# Mutating a minibinder against YhbY

The binder covered a surface of YhbY, a ribosome assembly RNA-binding protein from Bacillota, formed by two helices and the adjoining loops and strands. Nonpolar side chains lay there among acidic ones.

Target sequence: MLNSKQRAALKSIASRMDAIFQIGKGGINENMCAAIADALEARELIKISVLDNSSEDVKEAARDMAAITDSEVVAVIGRKIILYKQAEKAENRRISLEI

Starting binder, 87 residues: MIVEKLKAALDEAKERGEKPSPKMFMSVLQKVKNLARKFKSPEIRLFVAKRLGKKVAEVIKENEEVDEEMKKYVREAVKKLVEEMKQ

At the start, binder I44, F47 and V48 in helix 3 lay across target I28, C33, I68 and their neighbours, while the binder's N-terminus ran beside target D70, S71 and E72. Every structure and binding outcome here was computed rather than measured.

## Trial 1: I44->Y, L52->W

Carrying these helix 3 mutations, the binder was predicted to bind far worse than the start. I44 had rested against target I28 and N29, and L52 against target D70. The variant had no reliable pose. The aromatic rings may have been too bulky, but neither was tested alone.

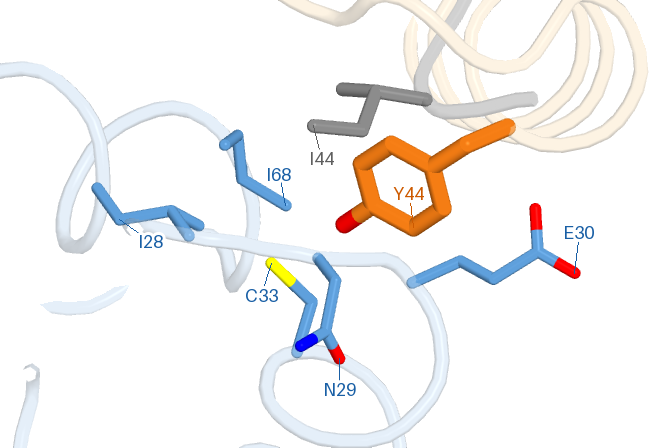
I44->Y near target I28, N29, E30, C33 and I68, with the old side chain gray, the new one orange and target residues blue. Dashes in these pictures mark polar contacts in a single prediction; the text goes by what most predictions agree on, which may be fewer bonds.

## Trial 2: I2->Y, F47->N, V48->L

These mutations sent predicted binding far below the start. The backbone of I2 had hydrogen-bonded to target D70, F47 had covered target E30, C33, A34 and I68, and V48 had also met I68. The variant could not be placed confidently. Small, polar asparagine was plausibly a poor substitute for the ring.

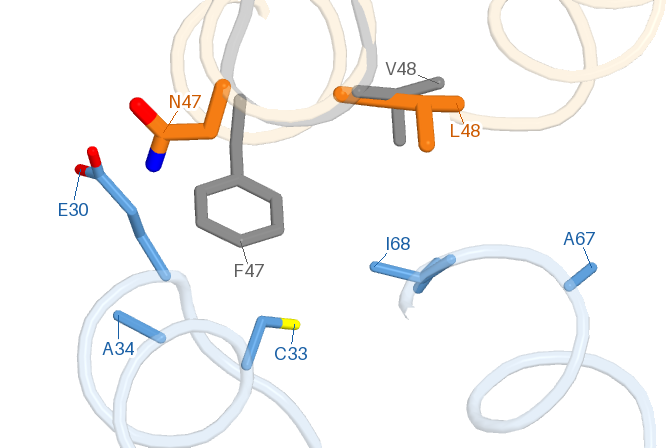
F47->N and V48->L, overlaid on the earlier pose, near target C33, A34 and I68.

## Trial 3: V3->A, K7->R, K38->S

What these mutations did to predicted binding was leave it about as it was. In helix 1, A3 only grazed target D70, where valine had packed, while R7 turned a marginal contact with target E88 into a salt bridge. Position 38 stayed off the interface. Gains and losses may have cancelled, and the start was retained.

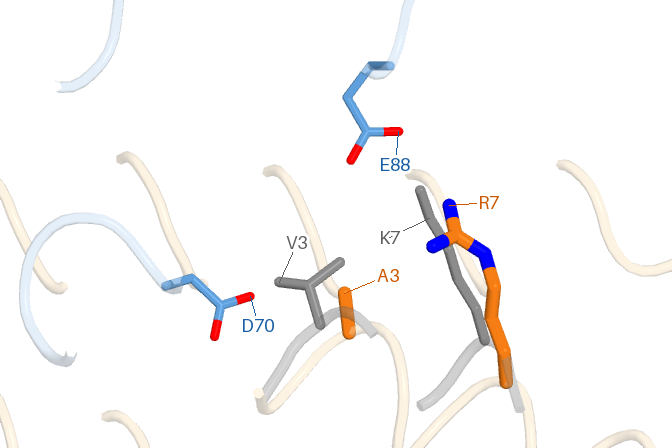
V3->A and K7->R beside target D70 and E88.

## Trial 4: E43->N, V48->W

With this pair, the binder was severely impaired in modelled binding relative to the start. E43 had leaned on target E30 and V48 on target I68, and no dependable pose remained. Tryptophan probably needed more room than valine's site offered, although N43 may have contributed.

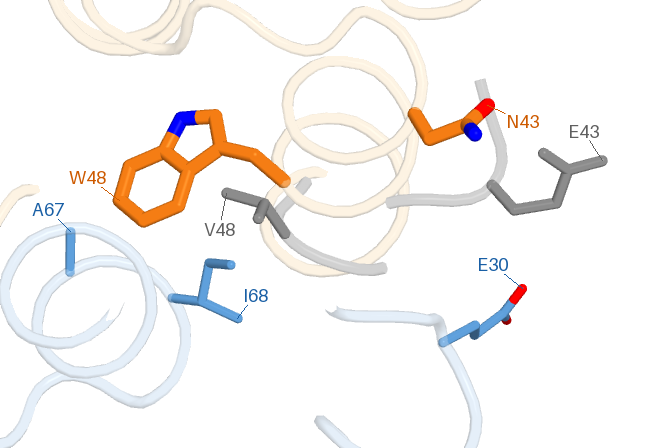
V48->W and E43->N near target E30, A67 and I68.

## Trial 5: L35->R, E43->G

These mutations moved predicted binding up from the start. In helix 2, R35 kept leucine's packing against target A67, hydrogen-bonded to that residue's backbone and formed a salt bridge with target D70. Glycine at 43 largely withdrew from target E30, perhaps relieving repulsion between acids. Either mutation could have helped.

Elsewhere, binder I44 reached target I68, and the salt bridge to target E88 passed from binder K55 to K7. This became the best design so far.

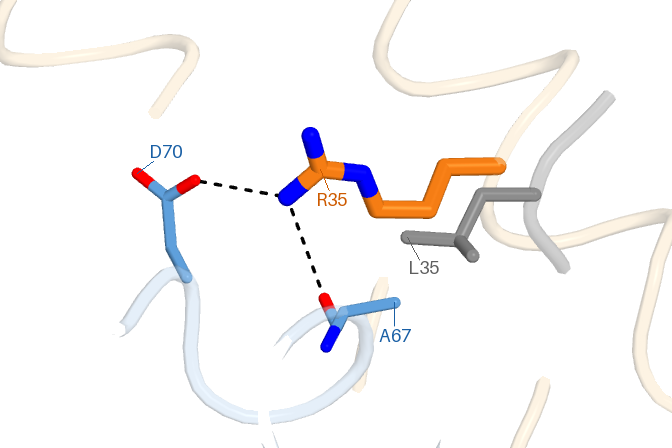
L35->R beside target A67 and D70.

## Trial 6: K7->Q, K55->R

The predicted effect was to weaken binding greatly against the best design so far. Neutral Q7 lost the salt bridge to target E88, which K55 had only brushed. R55 found no stable partner, and the pose shifted. Losing the charge at 7 was a plausible cause.

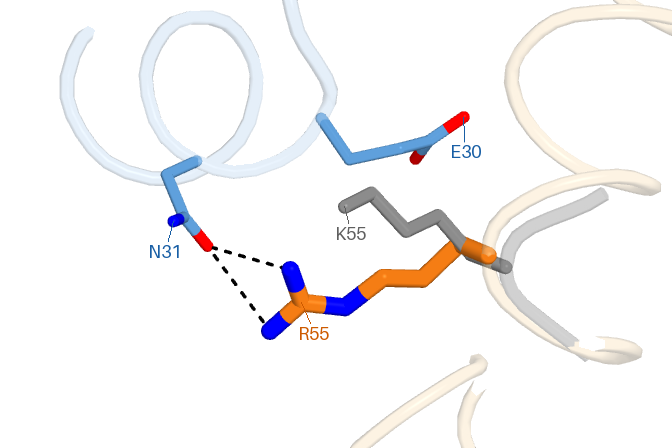
K55->R near target E30 and N31, with the old binder overlaid on the new pose.

## Trial 7: K7->E, I44->R, L52->V

Carrying these mutations, the binder was expected to bind far worse than the best design so far. K7 had paired with target E88, I44 had packed against target I28, N29 and I68, and L52 against target D70. Without a trustworthy pose, repulsion at 7 and a buried charge at 44 remained conjectures.

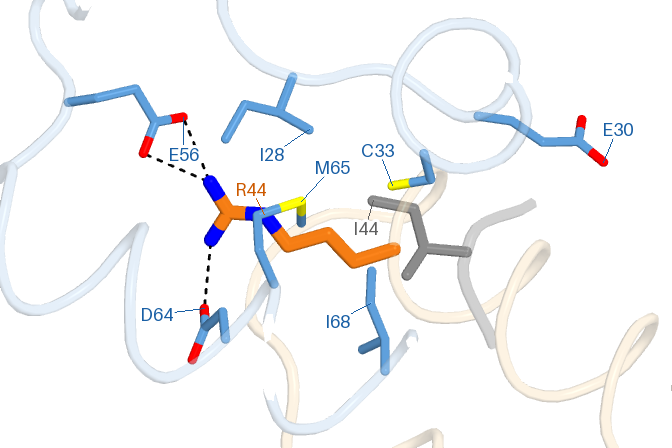
I44->R near target I28, C33, D64 and I68.

## Trial 8: I2->L, F25->V, S41->D

With these mutations, computed binding rose above the best design so far. L2 kept the hydrogen bond to target D70, made through the backbone. Positions 25, in helix 2, and 41, in a loop, had no lasting target contact before or after. Binder K55 regained its salt bridge with target E88, but contacts at the mutated sites did not explain the gain. All three were carried forward.

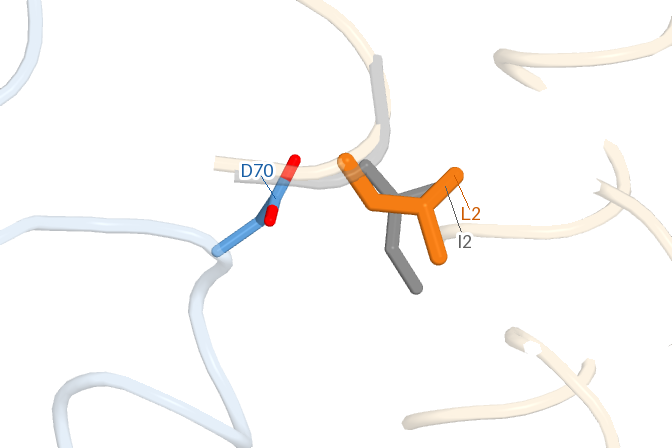
I2->L beside target D70.

## Trial 9: G43->A, V48->L

What this pair did to predicted binding was weaken it relative to the trial 8 design. A43 pressed on target E30, which glycine had hardly reached, and L48 still met target I68. Binder E4 lost its hydrogen bond to the backbone of target M1. The larger side chains may have nudged the binder out of position.

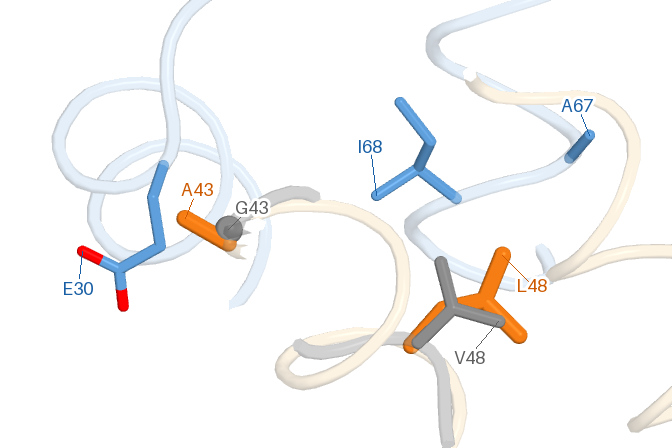
V48->L and G43->A near target E30, A67 and I68.

## Trial 10: M1->H, L2->R, R35->Y

So mutated, the binder was heavily impaired in predicted binding against the best design so far. Binder M1 had touched target D70, S71 and K85, L2 had bonded to target D70, and R35 had held target A67 and D70. No credible pose emerged. Uncharged tyrosine could not reproduce arginine's salt bridge, a likely part of the loss.

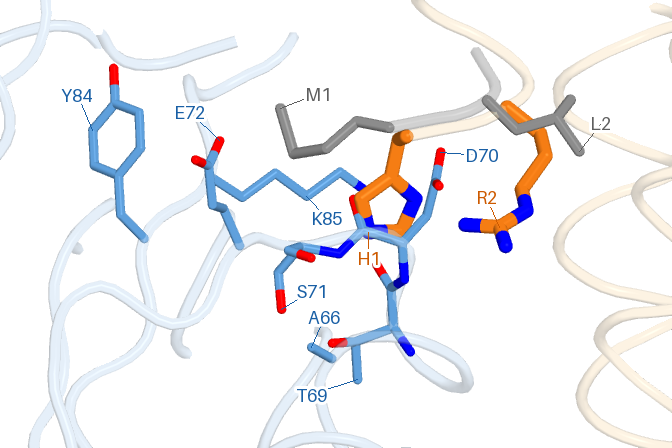
Binder M1->H and L2->R, overlaid on the earlier pose, near target D70, S71 and E72.

## Trial 11: M1->H, E4->V, V48->T

These mutations took modelled binding sharply down from the best design so far. H1 kept contact with target S71 and hydrogen-bonded to target E72, but V4 lost the bond to target M1, and polar T48 scarcely reached target I68. Binder V3 and K7 also lost their links to target D70 and E88, respectively. The new bond apparently could not compensate.

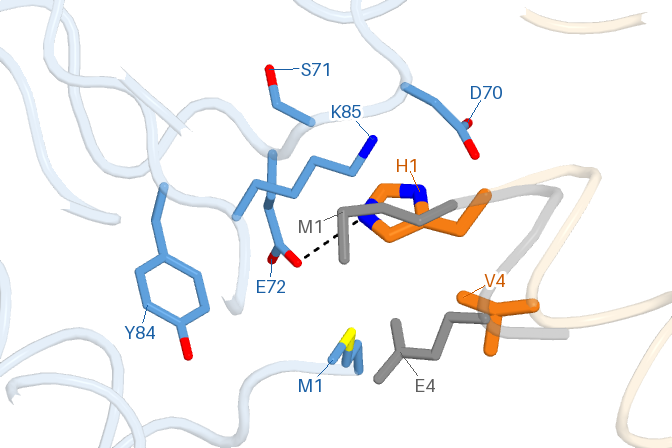
Binder M1->H and E4->V near target M1, D70, S71 and E72.

## Trial 12: M1->L, I44->K

The computed effect was to weaken binding greatly against the best design so far. L1 traded methionine's packing for contact with target E72 and a backbone hydrogen bond to target D70. K44 kept target I28 but exchanged target C33 and I68 for a salt bridge with target D64. That bridge may have been worth less than isoleucine's nonpolar packing.

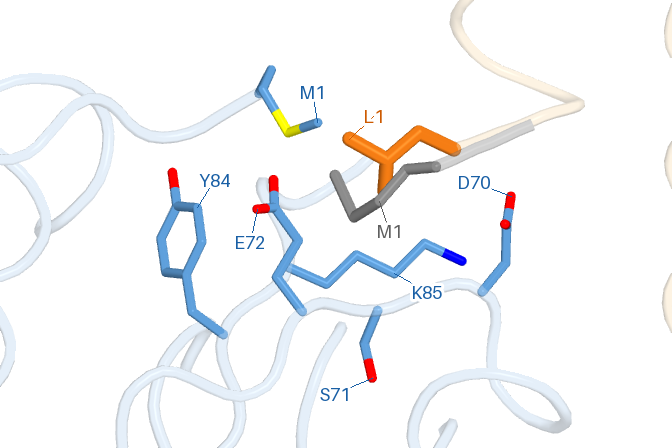
Binder M1->L near target D70, S71 and E72.

## Trial 13: M1->W, L2->H, F39->I

Carrying these mutations, the binder fell far short of the best design so far in predicted binding. Its first two residues had lain along target D70, and loop residue F39 against target D64 and I68. The new pose was uncertain, so added bulk at the terminus and the lost ring both remained possible causes.

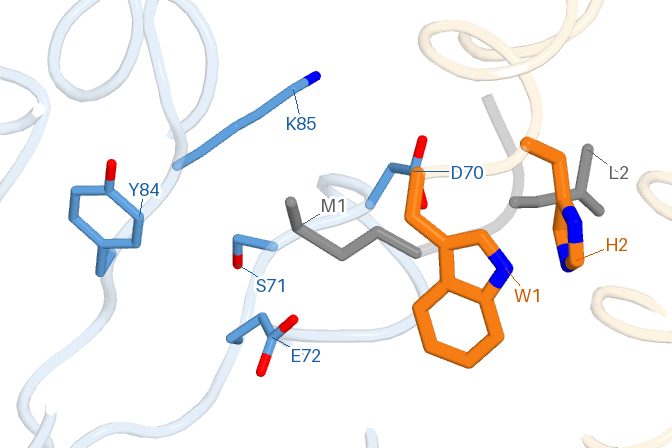
Binder M1->W and L2->H near target D70, S71 and E72.

## Trial 14: K55->R, E64->A

This pair moved predicted binding up from the best design so far. Like lysine, R55 in helix 3 packed and formed a salt bridge with target E88. Binder loop position 64 stayed off the interface, while binder M1 gained contact with target E72. Arginine's broader charged group may have suited E88 with binder K7 present, unlike in trial 6, though A64 could also have mattered. Both were kept.

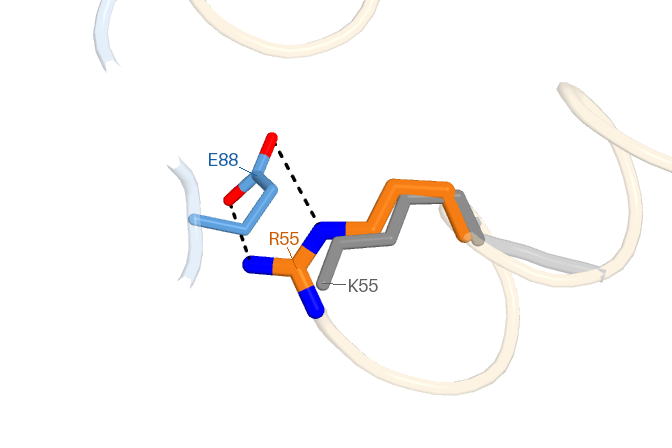
K55->R beside target E88.

## Trial 15: M1->I, F47->Y

What these mutations did to expected binding was weaken it relative to the trial 14 design. I1 lost target E72. Y47 retained target C33, A34 and I68 and added E30, but binder I44 and R51 came away from target C33 and A37, respectively. The extra hydroxyl may have disturbed neighbouring packing.

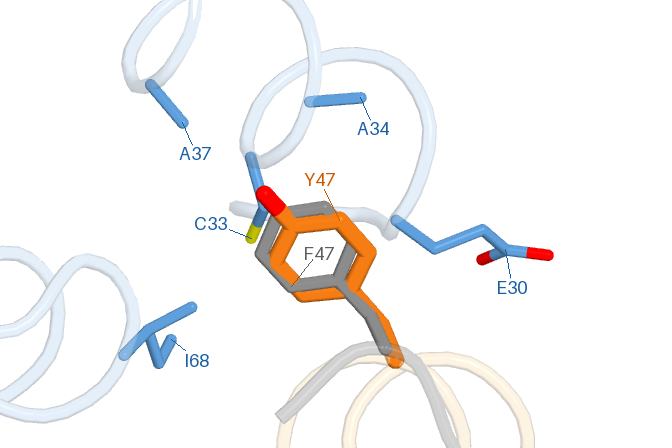
F47->Y among target E30, C33, A34, A37 and I68.

## Trial 16: E4->Q, F39->Y

With this pair, the binder was impaired in predicted binding against the best design so far. Q4 preserved the hydrogen bond to the backbone of target M1, and Y39 still lay against target D64 and I68. The contacts did not explain the decline.

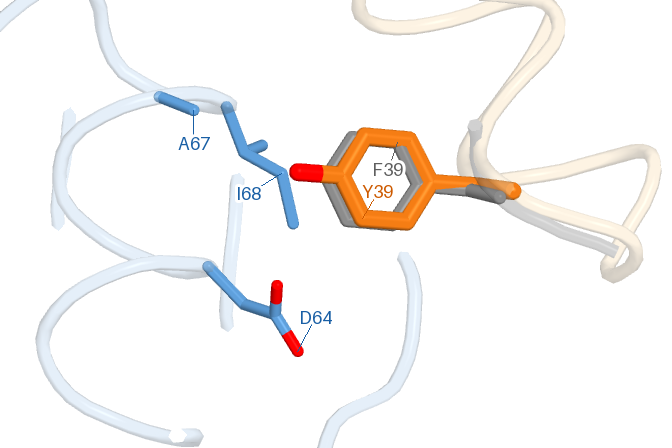
F39->Y near target D64, A67 and I68.

## Trial 17: L2->F, K5->L, V48->L

These mutations put computed binding far below the best design so far. F2 kept the backbone bond to target D70, L5 lost a faint contact with target M1, and L48 stayed on target I68. However, binder V3 lost its bond to target D70, and I44 left target C33. As in trial 9, leucine at 48 may have displaced other contacts.

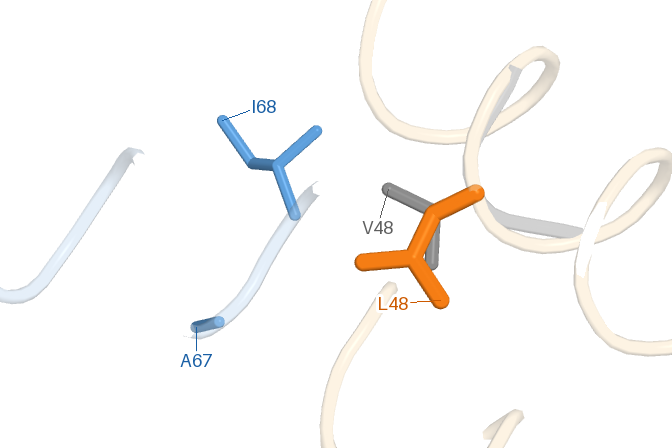
V48->L beside target A67 and I68.

## Trial 18: L2->R, R35->Y

The predicted effect was to weaken binding severely against the best design so far. L2 and R35 had both engaged target D70, and the variant could not be positioned reliably. This pair thus reproduced the outcome of trial 10 without M1->H. The lost salt bridge at 35 was again suspect, though R2 could not be excluded.

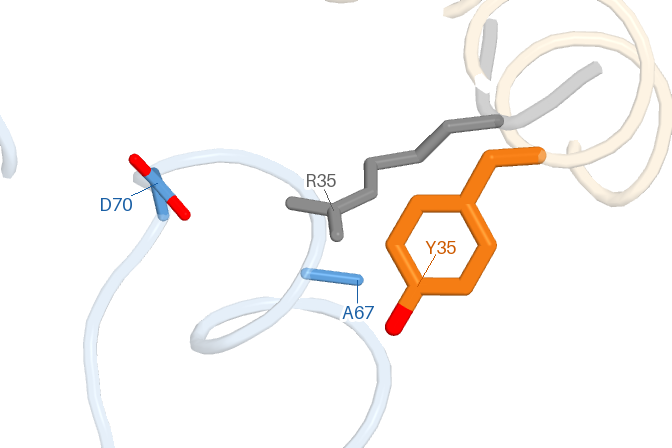
R35->Y beside target A67 and D70.

## Trial 19: R51->L, R55->H

Carrying these helix 3 mutations, the binder was predicted to bind worse than the best design so far. R51 had touched target A37 and paired with target D38, whereas L51 met target T69. H55 gave up target E88 and only skimmed target K85. Removing positive charge opposite these acids probably accounted for the decline.

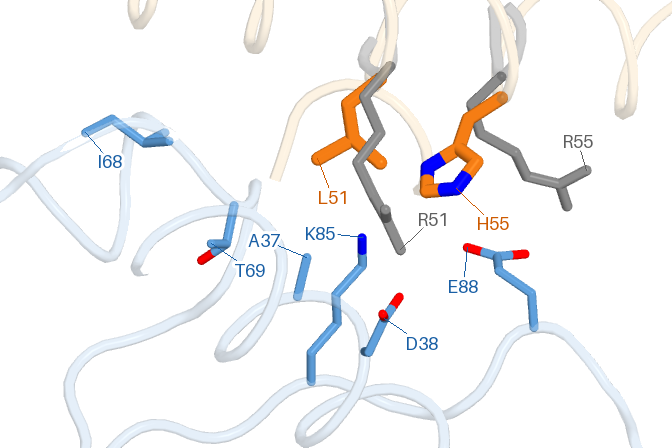
R51->L and R55->H near target A37, D38, T69, K85 and E88.

## The final design and what YhbY wants

The best design overall came from trial 14 and was predicted to bind far better than the start, with a confidently modelled interface. It carried I2->L, F25->V, L35->R, S41->D, E43->G, K55->R and E64->A.

Final sequence: MLVEKLKAALDEAKERGEKPSPKMVMSVLQKVKNRARKFKDPGIRLFVAKRLGKRVAEVIKENAEVDEEMKKYVREAVKKLVEEMKQ

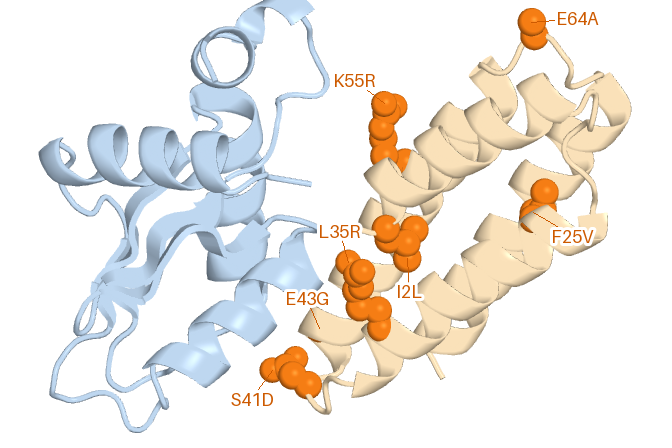
The final complex, with the target pale blue, the binder pale orange and side chains that differ from the start as orange spheres.

Because mutations were always combined, preferences at single positions were inferences. The predictions favored a nonpolar centre around target I68, with phenylalanine at binder positions 39 and 47, isoleucine at 44 and compact valine at 48. Around it, they favored positive side chains facing acids: binder R35 with target D70, R51 with target D38, and K7 and R55 with target E88. They also favored methionine at the binder's N-terminus, backbone bonds from positions 2 and 3 to target D70, leucine at 52 and glycine at 43.

The predictions went against designs that put charge or an aromatic ring at 44, enlarged 48 or made it polar, replaced either interface phenylalanine, or removed the positive charges facing the target's acidic rim.